The target is thioredoxin from Candidatus Woesearchaeota: MITYLTKENFVSEVNKSDIPVLIDFWASWCMPCLMMAPVFEDVAKEYDGRLKFVKLSTEEMPEMASAYGVQSIPSLVLVHKNREIERLVGYMPKPVFKASIEQLIKKHPEIFKK

The starting antibody Fv: VH: QVQLQESGAELVRPGASVKLSCKASGYISTVNWINWVKQRPGQGLEWIGNIQSLSGKTNYNQKFKDKATLTVDKSSNTAYIQLSSPTSEDSAVYYCTRQVTYRVYWGQGTTLTVSA VL: DIQLTQSPALMSASPGEKVTMTCSASSSILGVYWYQQKPRSSPKPWIYLTNNLASGVPARFSGSGSGTSYSLTISSMEAEDAATYYCQQSNGNLITFGGGTKLELK

Here is the predicted structure of the unmutated complex.
């Protein structure tokens, strides 16, 4: 089950995470975000323990979306130790999404070692 | 598991006040849209409108703009539809649905009968 | 305003037959939902976003399509598949339903 971030759980789920966190910034009116959701959920199972998949509603937490400079959605922001590492923007079908994650792992081996 | 509990069947006279409810139970995101759907006997599904559980923002099918008023009580996780000046044309089953991301949950439906 | 047209309105299939029904949109959309409804029951989510089967839906069901043309396919009809199927789209938060396809067992 994918964790939905709130003002109350953000620090524990993101800042205090032992593994890198991939944050899916989304909104209920955004059809590409809704199309991305099942892909995001499906892929999350393959990276359990290595990469934490969470979702952040720009409708519920607009100030957090602004703080990350999110200007379009869906945006998937890779965070580790309270620092943005990289981001992926827009809908991606599953093969493209998995390839993108593998590229992030290759590019940042130090944050995926656990 | 998310479950939607709708209010019970109602039989009303034309013009009587009608307010139907839909309560969600189980774990769900705080951000979801509650839709109301009408189905007359032997007919298809007709979207009435929706309301966002957090903001109370509403969207209405133009056909129902002067018929239906949607409200939400966040503290009880309950959505309401009020039908103005009911007529026999309003006799139908009324469903609520809740959408959380791409998943949609349906209530069991409330049968409304407006007597002739 | 996006209109959804389902075809055919009524069809029959024998056990084992392949069944295909369509949902056509008046303008391009990003995907459709499919619902199955049996008499005296609420509609049940069947396929999410064109091709994602809802939990418990038999693998003989599939969905496909893009743009203005979408379909639901049953690879091999079974008696329990007799039902009415509705497609739905959303544009922003505005929802449209198709008129339904009633599938009967022959």
């Amino acid at each position: 089950m994918i964790t939905y971030l709130t003002k109350e759980n953000f620090v524990s789920e993101v800042n205090k995470s032992d593994i890198p966190v991939l944050i899916d910034f989304w909104a209920s009116w955004c059809m590409p975000c809704l199309m991305m959701a099942p892909v995001f959920e499906d892929v999350a199972k393959e990276y359990d323990g290595r990469l934490k998949f969470v979702k952040l509603s720009t409708e519920e937490m607009p100030e957090m979306a602004s703080a990350y400079g999110v200007q379009s959605i869906p945006s998937l922001v890779l965070v580790h130790k309270n620092r943005e590492i990289e981001r992926l923007v827009g809908y991606m079908p599953k093969p493209v999404f998995k390839a993108s994650i593998e590229q992030l792992i290759k590019k940042h081996p130090e944050i995926f070692k656990k | 598991q998310v479950q939607l509990q709708e209010s019970g069947a109602e039989l009303v006279r034309p013009g009587a006040s009608v307010k139907l409810s839909c309560k969600a139970s189980g774990y769900i995101s705080t951000v979801n849209w509650i839709n109301w759907v009408k189905q007359r006997p032997g007919q298809g599904l007709e979207w009435i409108g929706n309301i966002q559980s957090l903001s109370g923002k509403t969207n209405y099918n133009q056909k129902f703009k002067d018929k239906a008023t949607l409200t939400v009580d966040k503290s009880s996780n309950t959505a309401y539809i009020q039908l103005s000046s009911p007529t026999s044309e309003d006799s139908a089953v009324y469903y609520c649905t809740r959408q959380v991301t791409y998943r949609v949950y349906w209530g069991q439906g409330t049968t409304l009968t407006v007597s002739a | 305003d996006i209109q959804l047209t389902q075809s055919p309105a009524l069809m029959s299939a024998s056990p084992g037959e392949k069944v295909t029904m369509t949902c056509s949109a008046s303008s391009s959309i990003l995907g459709v939902y499919w619902y199955q409804q049996k008499p005296r029951s609420s509609p049940k989510p069947w396929i999410y976003l064109t091709n994602n089967l809802a939990s418990g839906v038999p693998a003989r069901f599939s969905g496909s399509g893009s743009g203005t043309s979408y379909s639901l396919t049953i690879s091999s009809m079974e008696a329990e598949d007799a039902a009415t199927y509705y497609c739905q789209q959303s544009n922003g938060n505005l929802i449209t339903f198709g008129g339904g396809t009633k599938l009967e067992l022959k």

The site includes a helical stretch (Met31, Pro32, Leu34, Met35, Ala37, Pro38, Glu41), strand residues Trp26, Lys55 and Ser57, and loop residues Tyr4, Ser28, Trp29, Glu59 and Glu60. Binder residues are labelled heavy-chain or light-chain and numbered sequentially along each chain; unlabelled residues are the target's. All structures and binding outcomes here are computed, not measured.

## Variant 1

Heavy-chain Tyr102 to Phe and Arg103 to Leu alter two CDR-H3 residues. The tyrosine lies against Ala37 and Pro38 and hydrogen-bonds to Glu41, while the arginine forms a salt bridge with Glu41. Once both swaps are introduced, the predicted interaction weakens sharply. The complex cannot be modelled reliably, perhaps because Glu41 loses both polar partners. The starting Fv remains the working design.

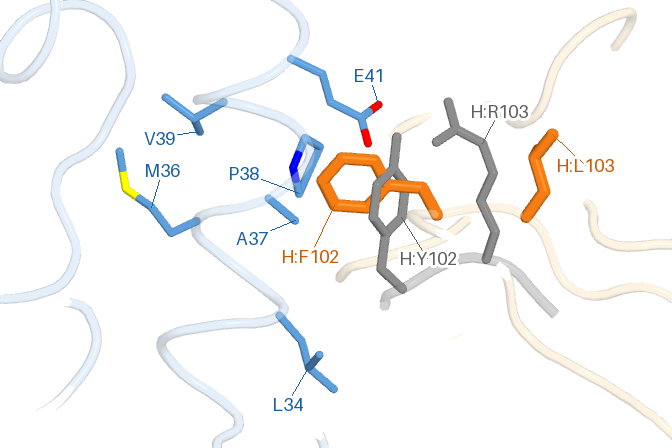
Heavy-chain Tyr102 to Phe and Arg103 to Leu, laid onto the earlier pose near Ala37, Pro38 and Glu41, with old side chains gray, new ones orange and target residues blue. Throughout, dashed lines are the polar contacts of just the one model drawn; the text goes by what most predictions agree on, which may be fewer bonds.

## Variant 2

Heavy-chain Val31 to Ala shortens a CDR-H1 residue resting on Glu60, and light-chain Ser90 to Met lengthens a CDR-L3 residue grazing Met31. This variant is a better predicted binder and becomes the working design. The alanine keeps its contact and adds a backbone hydrogen bond to Glu60; the methionine brushes Ser28, Met31 and Leu34. Either could account for the gain.

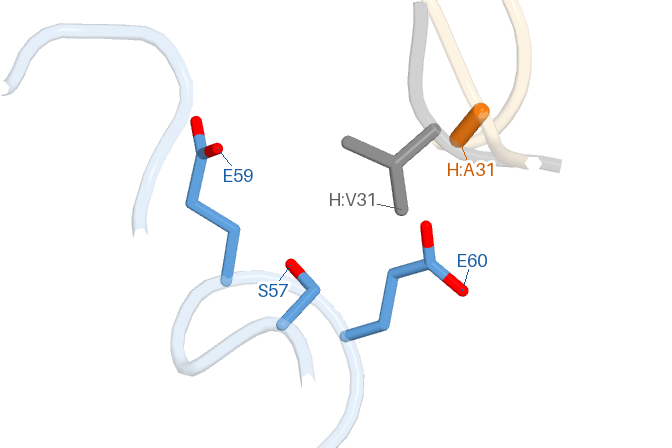
Heavy-chain Val31 to Ala beside Ser57, Glu59 and Glu60.

## Variant 3

Heavy-chain Ala31 to Val reverses the swap at Glu60, heavy-chain Thr101 to Asp changes a CDR-H3 residue against Tyr4 and Trp26, and light-chain Gly31 to Ser changes a CDR-L1 residue skimming Met31. Predicted binding improves greatly, and all three carry forward.

The aspartate keeps the aromatic contacts, hydrogen-bonds to Tyr4 and forms a salt bridge with Lys55, though it sits near the like-charged Glu41. The valine gives up the backbone bond but touches Trp26 and Glu60, and the serine settles against Met31. The new charge pair is a plausible cause, but it is not isolated.

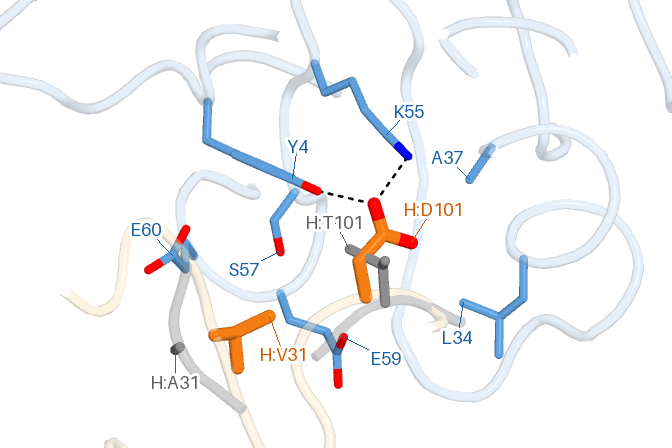
Heavy-chain Thr101 to Asp and Ala31 to Val near Tyr4, Lys55 and Glu60.

## Variant 4

Heavy-chain Ser29 to Trp enlarges a contact with Tyr4, and heavy-chain Asp101 to Glu extends the partner of Tyr4 and Lys55. With these swaps, the modelled association seems to hold, and the working design stays. The tryptophan adds Met1, and the glutamate keeps the aspartate's interactions while reaching Ala37. Heavy-chain Gln52 loses its hydrogen bond to Glu59, possibly offsetting the extra contact.

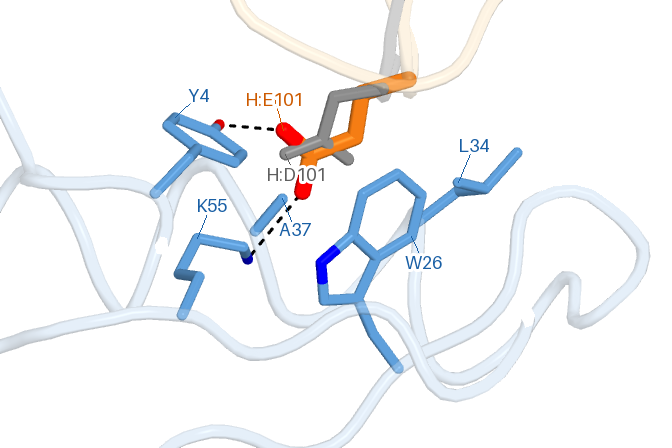
Heavy-chain Asp101 to Glu among Tyr4, Trp26, Ala37 and Lys55.

## Variant 5

Heavy-chain Tyr102 to Phe, made alone, removes the hydroxyl bonded to Glu41. With it applied, predicted binding is reduced, so the tyrosine stays. The ring still lies against Ala37, Pro38 and Glu41, which points to the missing hydrogen bond as the cost.

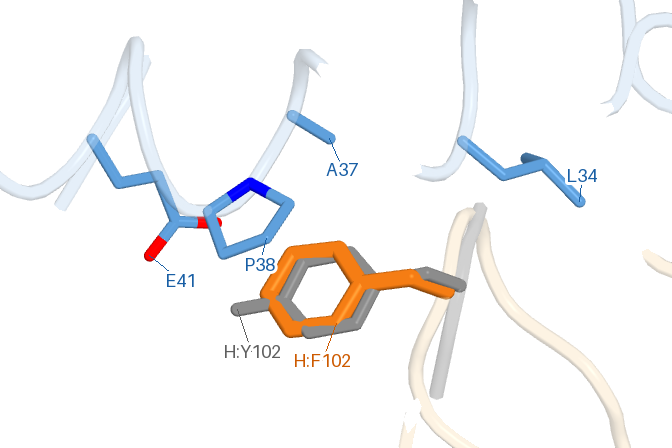
Heavy-chain Tyr102 to Phe beside Ala37, Pro38 and Glu41.

## Variant 6

Heavy-chain Thr30 to Leu replaces a residue that touches Tyr4 and Trp26 and hydrogen-bonds to Glu60. Heavy-chain Tyr102 to Trp and Arg103 to Ser replace both partners of Glu41. Together they yield a far looser predicted binder and are dropped. No dependable pose emerges; losing polar groups suited to both glutamates may be why.

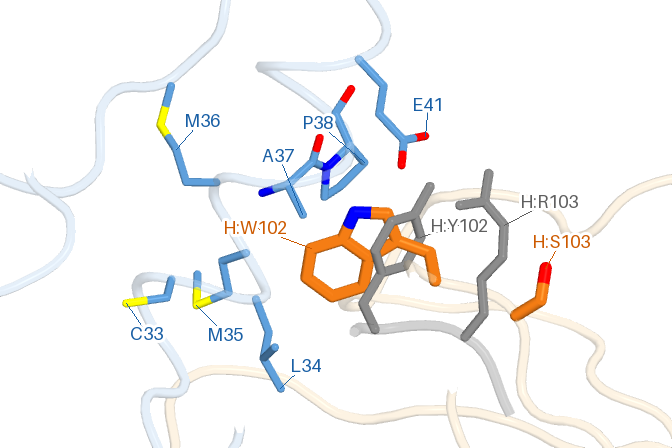
Heavy-chain Tyr102 to Trp and Arg103 to Ser, overlaid on the earlier pose near Ala37, Pro38 and Glu41.

## Variant 7

Light-chain Asn52 to Lys changes a CDR-L2 residue grazing Pro38, and light-chain Met90 to His changes one now resting on Met31. Once they are introduced, the predicted interaction is about the same, and neither is kept. The lysine lies against Pro38, the histidine keeps Met31, and heavy-chain Asp101 is no longer close to Glu41. Both positions appear to have some latitude.

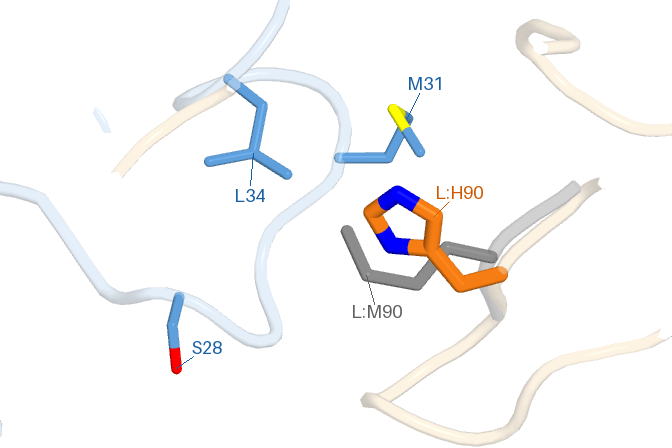
Light-chain Met90 to His near Ser28, Met31 and Leu34.

## Variant 8

Heavy-chain Gln99 to Met replaces a CDR-H3 residue that just reaches Leu34. The variant is a worse predicted binder than the working design and is set aside. The methionine finds no stable target contact, while heavy-chain Tyr102 gains Leu34. These contacts do not explain the loss; the glutamine might help shape the loop.

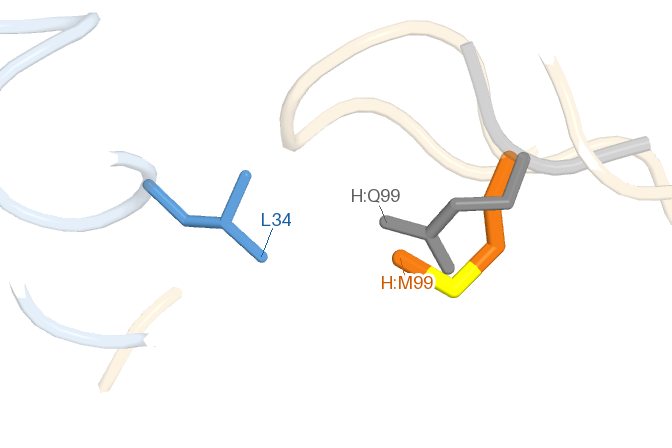
Heavy-chain Gln99 to Met near Leu34.

## Variant 9

Heavy-chain Gln99 to Tyr, by Leu34, comes with heavy-chain Tyr102 to Phe, at Glu41. Predicted binding worsens, and both are discarded. The new tyrosine has no lasting target contact, and the phenylalanine cannot hydrogen-bond to Glu41. At Glu59, heavy-chain Val31 gains contact and heavy-chain Gln52 loses its bond. The phenylalanine already costs something alone, so the tyrosine's share is unclear.

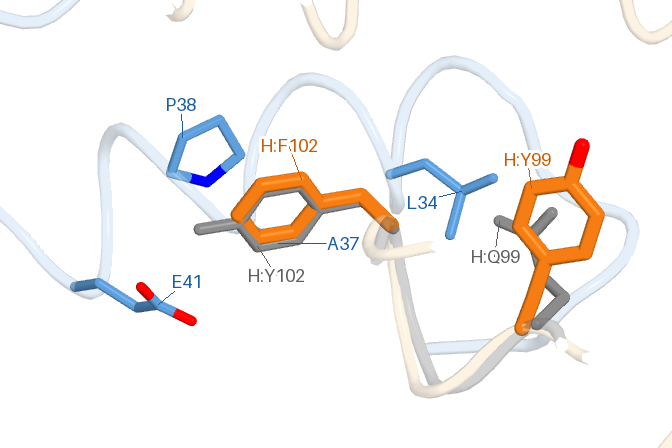
Heavy-chain Tyr102 to Phe and Gln99 to Tyr near Leu34, Ala37, Pro38 and Glu41.

## Variant 10

Heavy-chain Tyr102 to Asn puts a small amide in place of the ring covering Ala37, Pro38 and Glu41. The modelled association seems to deteriorate severely, and the swap is not kept. The asparagine only skims the helix. Despite new contacts at Glu59 and Trp29, heavy-chain Arg103 loses its salt bridge, heavy-chain Thr30 its Glu60 bond and heavy-chain Asp101 its Trp26 contact. The ring probably helps seat its neighbours.

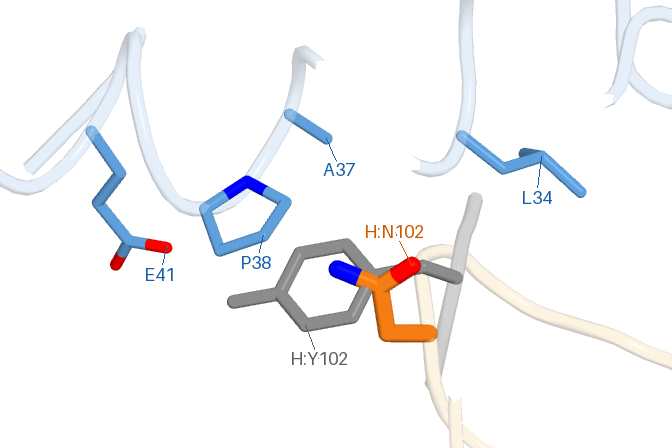
Heavy-chain Tyr102 to Asn beside Leu34, Ala37, Pro38 and Glu41.

## Variant 11

Light-chain Gly92 to Thr adds a side chain where CDR-L3 passes lightly over Ser28 and Trp29. With it applied, predicted binding is enhanced, and this becomes the working design. The threonine only grazes Trp29, while heavy-chain Tyr102 gains Leu34. Direct contact explains little; replacing a flexible glycine may steady the loop.

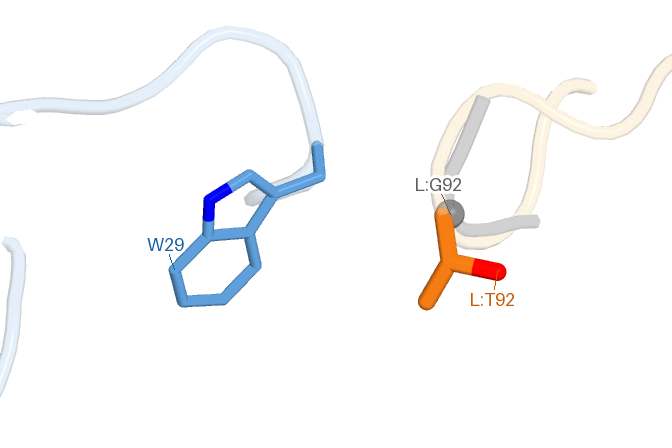
Light-chain Gly92 to Thr beside Trp29.

## Variant 12

Heavy-chain Arg103 to His changes the salt-bridge partner of Glu41. Light-chain Asn93 to Ile changes a residue that rests on Trp29 and hydrogen-bonds to the Ser28 backbone. The pair yields a much looser predicted binder and is dropped. The histidine makes no consistent contact, the isoleucine keeps only Trp29, and heavy-chain Tyr102 leaves Leu34. Either lost polar link could be responsible.

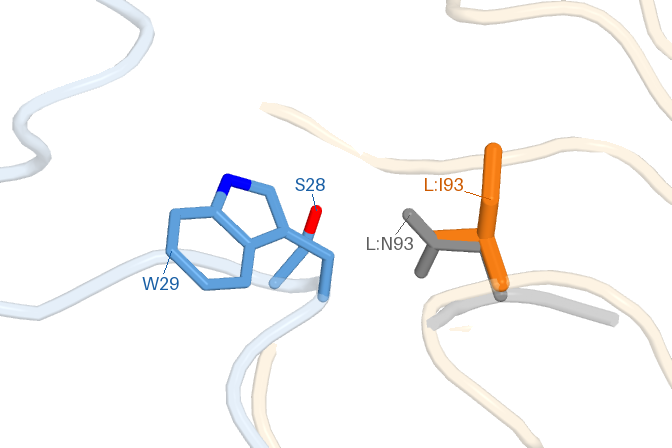
Light-chain Asn93 to Ile beside Ser28 and Trp29.

## Variant 13

Heavy-chain Thr30 to Ala and Asp101 to Tyr alter two residues against Tyr4 and Trp26, the second also paired with Lys55. Once they are introduced, the predicted interaction weakens greatly, so neither stays. The alanine only brushes Glu60. The tyrosine touches Tyr4, Trp26 and Lys55 without the hydrogen bond or salt bridge. Heavy-chain Ser29 and Arg103 and light-chain Asn93 also lose interactions, suggesting that the disturbance spreads.

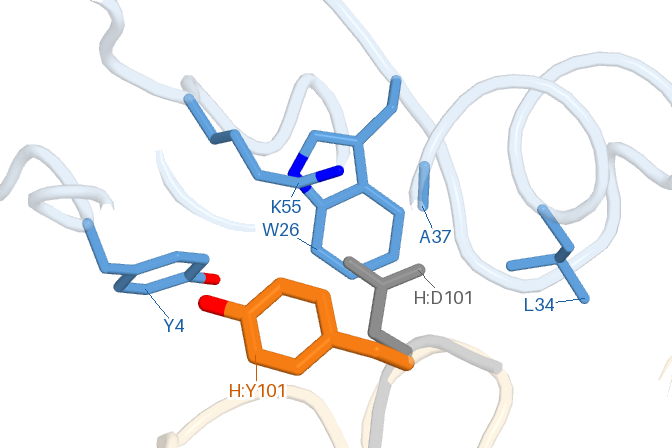
Heavy-chain Asp101 to Tyr among Tyr4, Trp26 and Lys55.

## Variant 14

Three swaps come together: heavy-chain Leu54 to Ile at Glu60, heavy-chain Arg103 to Leu at Glu41, and light-chain Leu30 to Tyr at Met31 and Pro32. The variant is a far worse predicted binder and is set aside. The isoleucine keeps Glu60 and the tyrosine adds Met35, but the new leucine does not engage the target. Heavy-chain Thr30 and light-chain Ser31 lose contacts too. The missing salt bridge is a likely contributor.

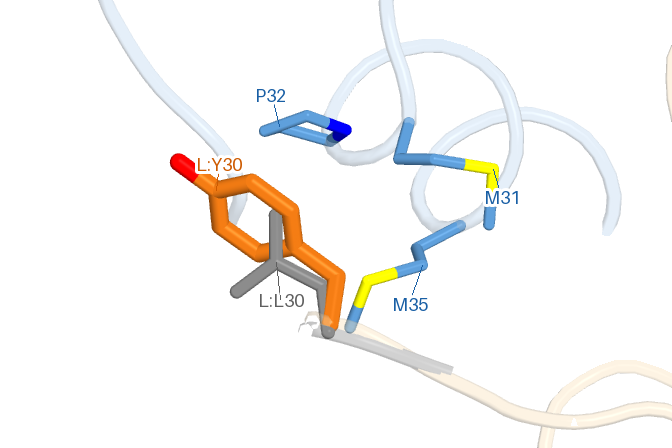
Light-chain Leu30 to Tyr near Met31, Pro32 and Met35.

## Variant 15

Heavy-chain Thr30 to Lys, at Tyr4 and Trp26, accompanies heavy-chain Tyr102 to Phe, at Leu34, Ala37, Pro38 and Glu41. Predicted binding worsens, leaving the working design unchanged. The lysine shifts to Glu60 without a salt bridge, and heavy-chain Ser29 leaves Tyr4. The phenylalanine loses Leu34 and the Glu41 hydrogen bond, which may suffice to explain the decline.

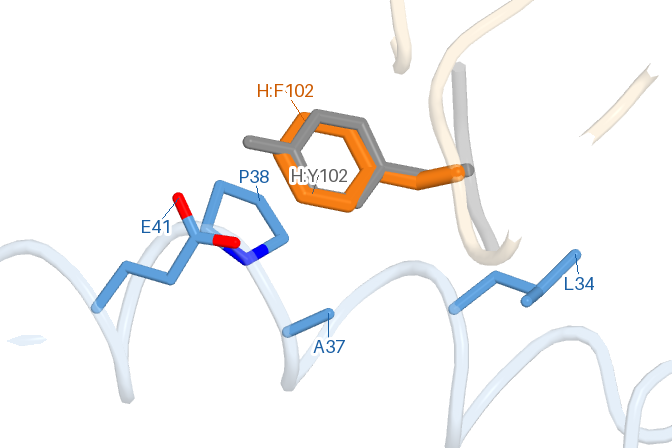
Heavy-chain Tyr102 to Phe near Leu34, Ala37, Pro38 and Glu41.

## Variant 16

Heavy-chain Tyr102 to Leu sets an aliphatic side chain where the ring meets the helix and bonds to Glu41. The modelled association seems to deteriorate drastically, and the swap is discarded. No reliable placement is found. Since phenylalanine costs less, the flat ring appears to offer more than hydrophobicity alone.

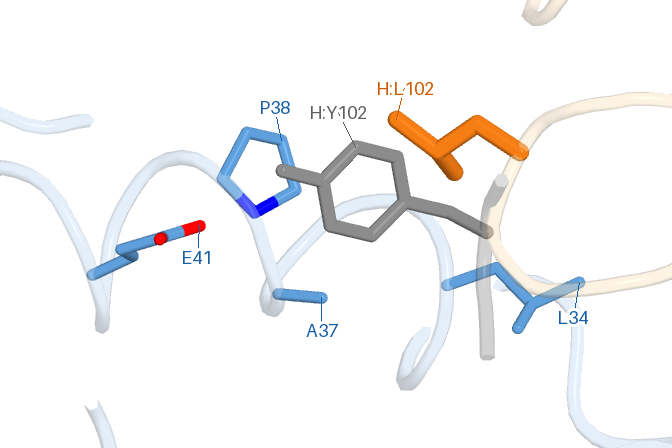
Heavy-chain Tyr102 to Leu beside Leu34, Ala37, Pro38 and Glu41.

## Variant 17

Heavy-chain Tyr102 to Asp and Arg103 to Lys change the hydrogen-bond and salt-bridge partners of Glu41. With both applied, predicted binding is greatly reduced, and neither is kept. The pose is uncertain. Lysine preserves the positive charge, but aspartate removes the ring and could repel Glu41.

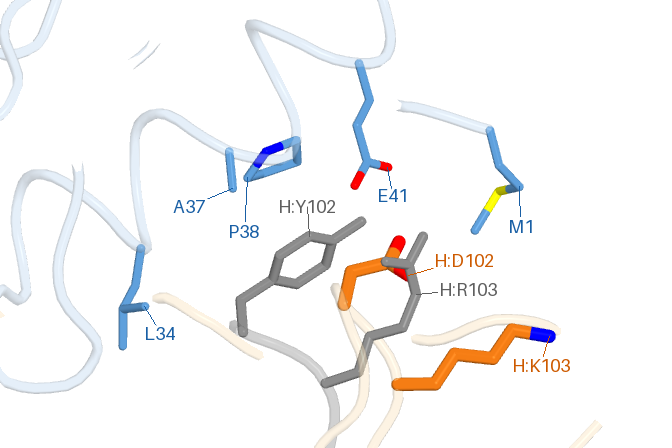
Heavy-chain Tyr102 to Asp and Arg103 to Lys, placed on the earlier pose near Ala37, Pro38 and Glu41.

## What the target wants

The best design is variant 11: VH: QVQLQESGAELVRPGASVKLSCKASGYISTVNWINWVKQRPGQGLEWIGNIQSLSGKTNYNQKFKDKATLTVDKSSNTAYIQLSSPTSEDSAVYYCTRQVDYRVYWGQGTTLTVSA VL: DIQLTQSPALMSASPGEKVTMTCSASSSILSVYWYQQKPRSSPKPWIYLTNNLASGVPARFSGSGSGTSYSLTISSMEAEDAATYYCQQMNTNLITFGGGTKLELK

It carries heavy-chain Thr101 to Asp and light-chain Gly31 to Ser, Ser90 to Met and Gly92 to Thr. It is predicted to bind far better than the start, with a confidently modelled interface.

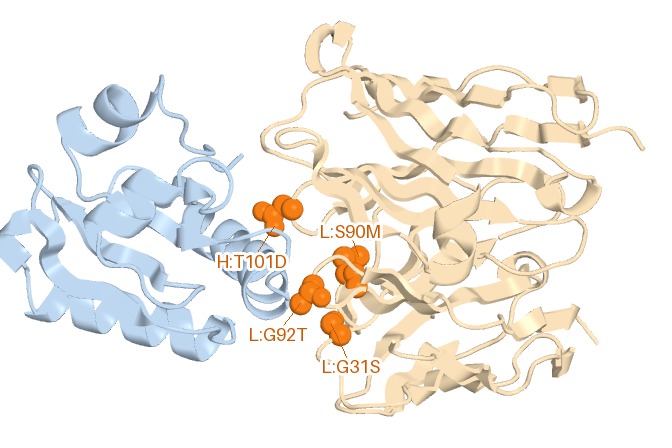
The final complex, with the target pale blue, the binder pale orange and side chains that differ from the start as orange spheres.

The predictions favor an interface built on three CDR-H3 positions. Heavy-chain 101 suits an acid, Asp or apparently Glu, that pairs with Lys55 and bonds to Tyr4. Heavy-chain 102 suits Tyr, with its ring on the helix and its hydroxyl at Glu41. Heavy-chain 103 suits Arg, paired with Glu41: every variant replacing it fares far worse, though none changes it alone.

Around this core, the predictions favor heavy-chain Gln99 and light-chain Thr92, each supported by a single swap. Evidence is less direct for heavy-chain Thr30 against Tyr4 and Trp26, light-chain Ser31 and Met90 by Met31, and light-chain Asn93 bonded to Ser28. They argue against losing the ring at heavy-chain 102, leaving Glu41 or Lys55 without polar partners, and trading hydrogen bonds or salt bridges for extra hydrophobic contact.